The target is a DUF1566 domain-containing protein from Flavobacteriales.

Target sequence: MLSLLLKCITMKKLFYLFLVFGLFACSSDSGGGLAIGDSYQGGIIFYLDGFGGGLIAAPSEQSTGAKWGCQGTVITGADGTAIGTGNQNTIDIEAGCTTAGTAADICANLTLGGYSDWFLPSKDELNQMYLNKTVIGGFTEYYYWSSTEADNGPAWGQGFSSGGQASYDKDTTGLVRAVRAF

Starting binder sequence: NEILKRILEFLYDIDLFLAQIISIIRKDDDDDDDDKKKIISIIKSIMKIVRKLIEIVEELLSQ

In silico complex, binder last:
């Protein structure tokens, strides 16, 4: 009778509402791909490796003026330029230069977002940050240190105004923005 | 403050350009200790002046 017809109409309306709600829920869940500019693990994604990993930048700079450190000393192993080498460079700087408060030391000692595996970006990782500087946000338009050594005197960094890379003496102060691999 | 920000960006670019010149001079493995060291020292002295100007402009912008 009338109650059975009302149940049928109500079930159809509930089914349509469930489909609409399910589409909203699915779009929020099934979109689970990570994208450049997403907030993730306490940072901002600026690089994706195509295998489910990538790099995040800390949401702000860690120093407005730090030295690279150990001017005049070759740091064994801090010679990686490529994407994926900044973490090992940072480890090698910490092993080869025990001065506190260096650019690498600041990153290595950082605990942020529940993580403590932050590092100073390599020369090419820093360039990826420059290419995405607007999406990451919060950069000063000056010189940022990389973890890539140039020689016993200089180390590499990048100007965030023009994007030019240059080596500066390791006892020069530069800006520091930590990154993390995921 | 827009003019000061443009001056600051220009000073940053000069500082970087001077550092790139030093990198080119050092890249020559023929280390002629006399003339190369003098030229690098002069460029570093200029960069100190540029960095002082940067500090002044940054202070003006913070007011």
């Amino acid at each position: 009778m009338l109650s059975l017809l009302l149940k049928c109409i109500t079930m159809k309306k509930l089914f349509y509402l469930f489909l609409v709600f399910g589409l909203f829920a699915c779009s929020s869940d099934s979109g689970g791909g990570l994208a450049i500019g997403d907030s993730y693990q306490g940072g901002i994604i600026f690089y994706l490796d195509g295998f489910g990993g990538g790099l995040i930048a800390a949401p702000s700079e860690q120093s407005t003026g730090a030295k690279w450190g150990c001017q005049g000393t070759v740091i064994t192993g801090a010679d990686g330029t490529a994407i994926g080498t900044g973490n090992q460079n940072t480890i090698d700087i910490e092993a080869g230069c025990t001065t506190a408060g260096t650019a690498a030391d600041i990153c290595a000692n950082l605990t942020l977002g529940g993580y403590s595996d932050w590092f100073l970006p390599s020369k090419d990782e820093l360039n990826q940050m420059y290419l995405n500087k607007t999406v990451i946000g919060g950069f000063t338009e000056y010189y940022y240190w990389s973890s890539t050594e140039a020689d016993n005197g200089p180390a590499w960094g990048q100007g965030f105004s023009s994007g030019g890379q240059a080596s500066y003496d390791k006892d020069t102060t530069g800006l520091v923005r930590a990154v993390r691999a995921f | 403050n827009e003019i000061l920000k443009r001056i600051l960006e220009f000073l940053y670019d000069i500082d970087l350009f001077l550092a790139q010149i030093i990198s080119i001079i050092r890249k020559d493995d023929d280390d002629d200790d006399d003339d190369k060291k003098k030229i690098i020292s002069i460029i570093k002295s200029i960069m100190k002046i540029v960095r002082k100007l940067i500090e002044i402009v940054e202070e003006l912008l913070s007011q």

The structures here were all computed, not measured, so take every effect on binding as a prediction.

## Round 1: R26K

We begin with R26K, in the binder's first helix, where the arginine formed a salt bridge with the target's D169. For this variant, the interface was predicted to bind worse than the starting design, our initial baseline.

The model could not place the mutant binder with confidence, so there were no new contacts to interpret. Lysine kept the positive charge, which suggests that arginine's reach or its broad, flat tip also mattered.

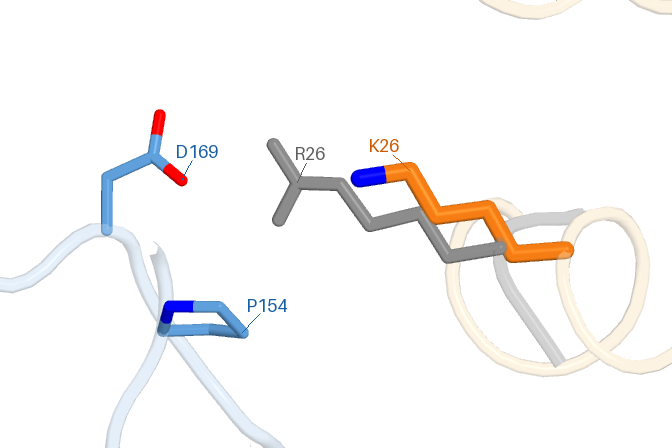
R26K beside target residues P154 and D169, with the old side chain in gray, the new one in orange and the target's residues in blue. Only one of the repeated predictions is pictured each time, with dashes for its possible hydrogen bonds; the discussion ignores those that don't recur across predictions.

## Round 2: D15L

Next came D15L, also in helix 1. The aspartate hydrogen-bonded to the target's Y142 and Y168 and rested against both. Under this mutation, the modelled interface became far weaker.

Again, no reliable binding arrangement emerged. Leucine cannot accept a hydrogen bond from a tyrosine hydroxyl, so it plausibly removed a polar anchor.

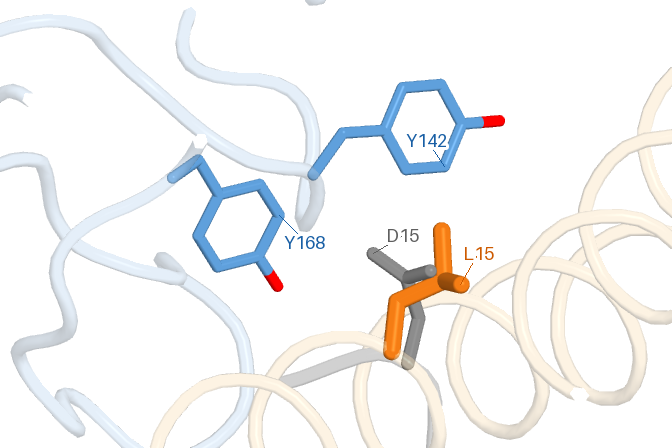
D15L with target residues Y142 and Y168.

## Round 3: S23T

Further along helix 1, the binder's S23 hydrogen-bonded to the target's S167. Given S23T, the variant was expected to surpass the baseline in binding, and it became the new baseline.

Threonine kept that bond, added one to the backbone of S167 and packed against the target's W156, although the binder's L16 lost a backbone hydrogen bond to Y168. The likely lesson is that threonine retained the useful hydroxyl while offering the tryptophan a methyl group.

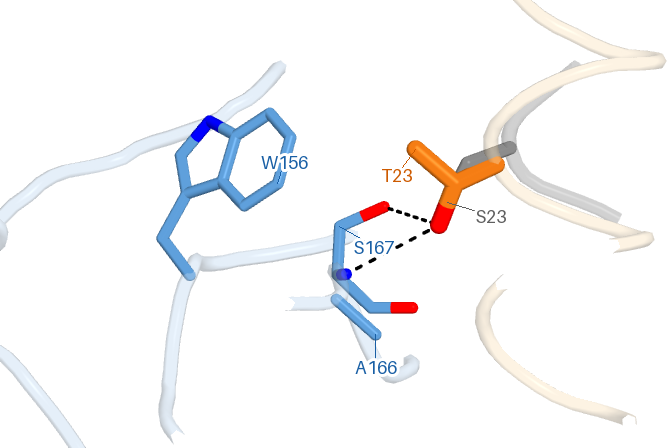
S23T with target residues W156, A166 and S167.

## Round 4: Q20S

About a helical turn back, the binder's Q20 lay against the target's A166 and hydrogen-bonded to the backbone of Q165. The computed effect of Q20S was strongly unfavorable for binding.

Serine only grazed A166, and the hydrogen bond vanished. It was polar, but probably too short to reach the target's strand.

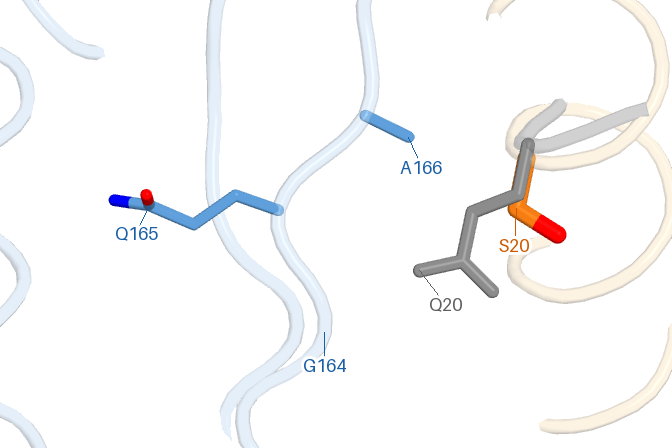
Q20S with target residues G164, Q165 and A166.

## Round 5: R51M

Now we cross to helix 2, where R51 hydrogen-bonded to the target's Y142 and the backbone of T173. With R51M, the predicted grip on the target loosened.

Methionine packed against Y142 but made neither bond, and the binder's E9 settled against the target's E141. The added packing apparently did not repay the lost polar contacts in this baseline.

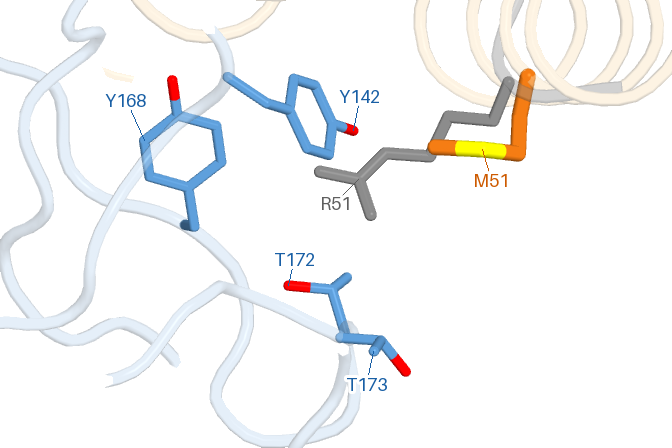
R51M with target residues Y142, Y168, T172 and T173.

## Round 6: K44Y

On the same helix, K44 formed a salt bridge with the target's D169. K44Y was predicted to leave the binder less able to bind.

Tyrosine leaned on D169 and hydrogen-bonded to it. Losing the charge may have contributed, but so may fitting a bulky, rigid ring where a flexible chain had been.

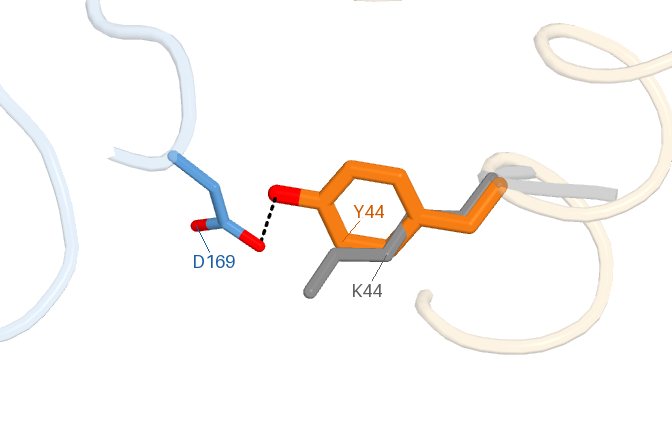
K44Y with target residue D169.

## Round 7: R51D

We returned to R51, with its bonds to the target's Y142 and T173. For the R51D variant, the modelled interface bound worse than the baseline.

Aspartate still hydrogen-bonded to Y142 but lost T173, perhaps for lack of reach. A bond to the tyrosine alone did not seem to replace arginine.

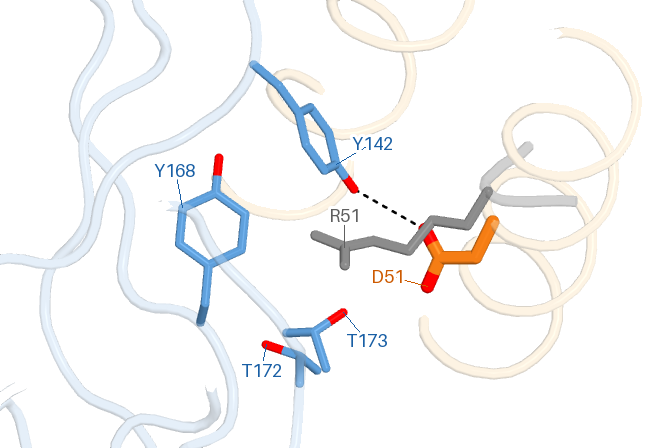
R51D with target residues Y142, Y168, T172 and T173.

## Round 8: R51T

The same arginine, bridging to Y142 and T173, was then changed to threonine. Under R51T, the predicted interface became much weaker.

Threonine made no consistent contact with the target. It was probably too short, and its branching next to the backbone may also have suited the helix poorly.

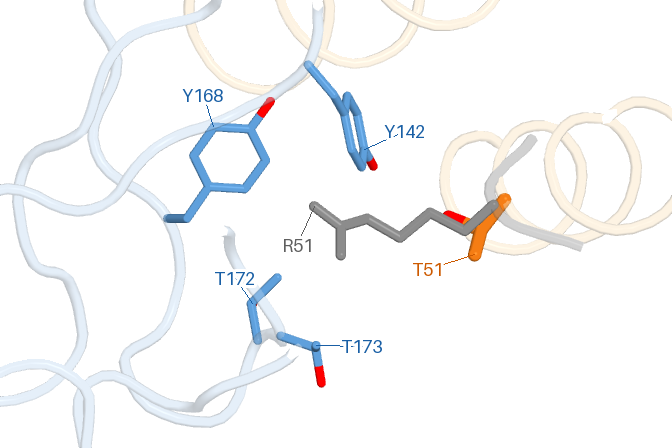
R51T with target residues Y142, Y168, T172 and T173.

## Round 9: D15L

D15L was tried again, now alongside T23. Here the aspartate packed and hydrogen-bonded against the target's Y142. The variant was expected to fall far short of the baseline.

Leucine merely brushed the target's Y143 and Y168. The binder's I54 also lost its packing on Y142, while E9 gained contact with E141. This suggested that the aspartate helped seat both helices around Y142.

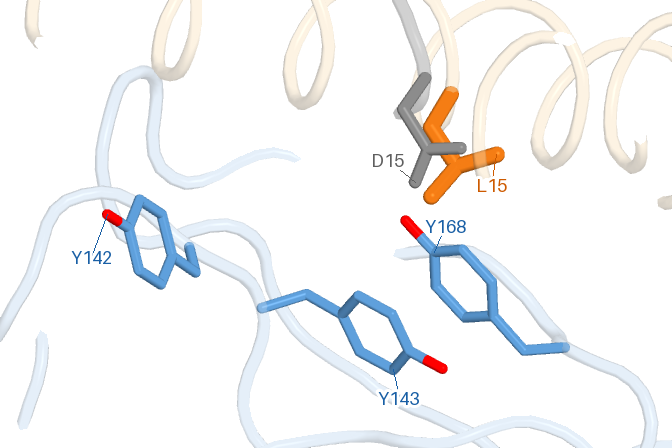
D15L with target residues Y142, Y143 and Y168.

## Round 10: E9V

Early in helix 1, the binder's E9 sat close to the target's E141, negative charge beside negative charge. The computed effect of E9V was favorable for binding, and this variant took over as the baseline.

Valine packed against E141. The simplest reading is that it removed the repulsion while supplying a small nonpolar surface.

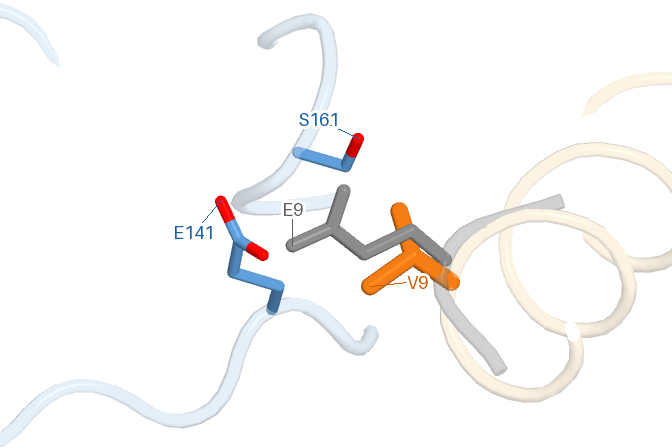
E9V with target residues E141 and S161.

## Round 11: M47R

M47, in helix 2, had touched the target's Y168 at the start but had no lasting contact in this baseline. With M47R, the predicted grip neither tightened nor loosened appreciably, so methionine stayed.

Arginine did lie against Y168. Notice that a new contact need not bring a predicted gain; pinning down a flexible side chain may cost what it earns.

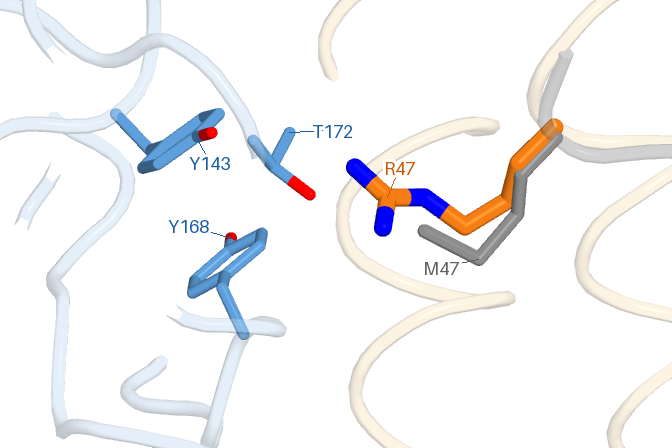
M47R with target residues Y143, Y168 and T172.

## Round 12: R26K

R26 now packed against the target's P154 as well as pairing with D169. On this baseline, R26K was predicted to leave the binder less able to bind.

Lysine preserved the salt bridge but lost P154, and the binder's D15 shifted its contacts from Y142 to Y168. Arginine's larger tip probably supplied packing that charge alone could not.

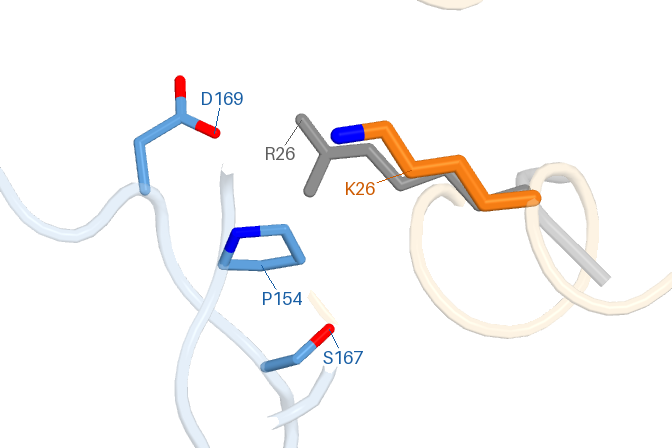
R26K with target residues P154, S167 and D169.

## Round 13: K44Q

K44 still formed its salt bridge with the target's D169. For the K44Q variant, the modelled interface bound about as well as before, and lysine was retained.

Glutamine hydrogen-bonded to D169. So the charge seemed dispensable here, and tyrosine's earlier penalty may have owed more to shape, although the baselines differed.

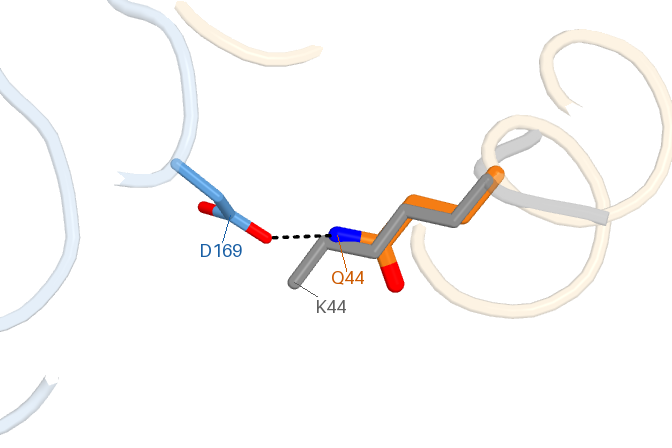
K44Q with target residue D169.

## Round 14: R51L

In this baseline, R51 simply rested against the target's T172. Under R51L, the predicted interface became neither clearly stronger nor weaker, and arginine remained.

Leucine made only glancing contact with Y142. Why was it tolerated when other replacements were not? Possibly arginine, already without its earlier hydrogen bonds, had less to lose.

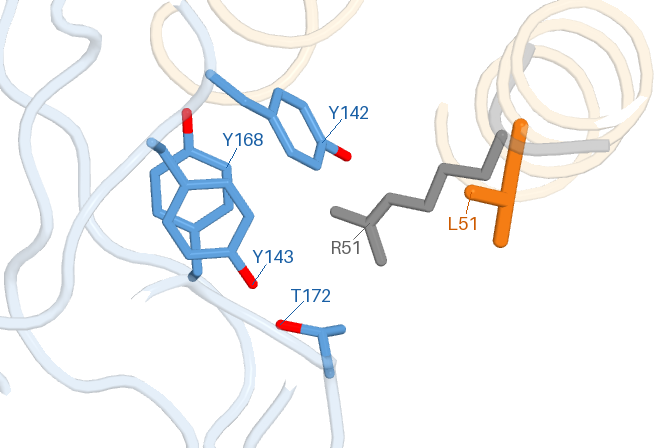
R51L with target residues Y142, Y143, Y168 and T172.

## Round 15: D15L

With V9 and T23 in place, D15 still packed and hydrogen-bonded against the target's Y142. Given D15L, the variant was expected to fall short of the baseline.

Leucine packed on Y142 this time, and the predicted penalty was milder than before. Even so, packing apparently could not substitute for the hydrogen bond.

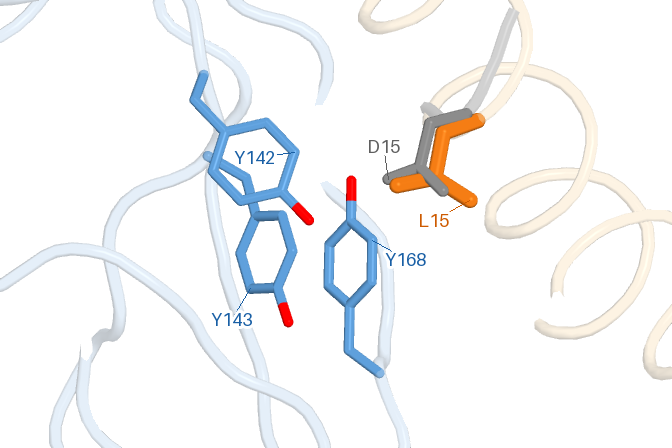
D15L with target residues Y142, Y143 and Y168.

## Round 16: L16F

Next door in helix 1, L16 lay over the target's G159 and G164. The computed effect of L16F was roughly neutral for binding, so the baseline stood.

Phenylalanine kept those contacts and spread onto Y143, Q165, A166 and Y168. The binder's D15 and M47 also engaged Y168, and R51 bonded to Y142. But V9 and Y12 lost their packing on E141, and Q20 lost its bond to Q165. Gains and losses seem to have cancelled.

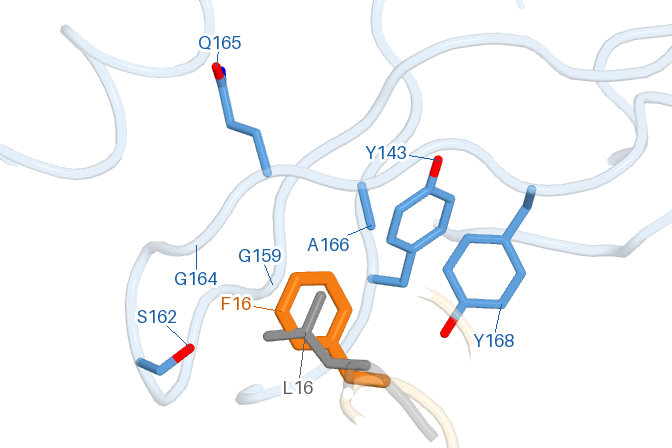
L16F with target residues Y143, G159, S162, G164, Q165, A166 and Y168.

## What the predictions favor

The best design carried S23T and E9V. It was predicted to bind far better than the start, with a confidently modelled interface.

Final binder sequence: NEILKRILVFLYDIDLFLAQIITIIRKDDDDDDDDKKKIISIIKSIMKIVRKLIEIVEELLSQ

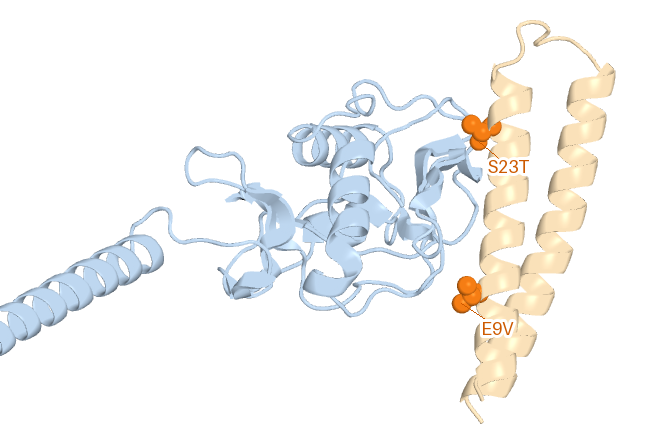
The whole final complex, with the target in pale blue, the binder in pale orange and the side chains that differ from the start as orange spheres.

So what does this target want? Along its strands, the predictions favor threonine at binder position 23, bonding to S167 and packing on W156, and glutamine at 20, reaching the backbone of Q165. They favor arginine at 26 for both P154 and D169, while lysine or glutamine served at 44. Leucine at 16 sufficed to cover the glycines.

At the target's loops, they favor a small, uncharged residue at 9, beside E141, and aspartate at 15, bonding to Y142. Arginine was never beaten at 51, though leucine matched it on the later baseline. The binder's Y12 and I54 also packed on Y142, D13 bonded to S161, and A19 lay against Y168, but none of these was tested.

The predictions argue against a negative charge facing E141, leucine at 15, lysine at 26, tyrosine at 44, and short polar side chains at 20 or 51.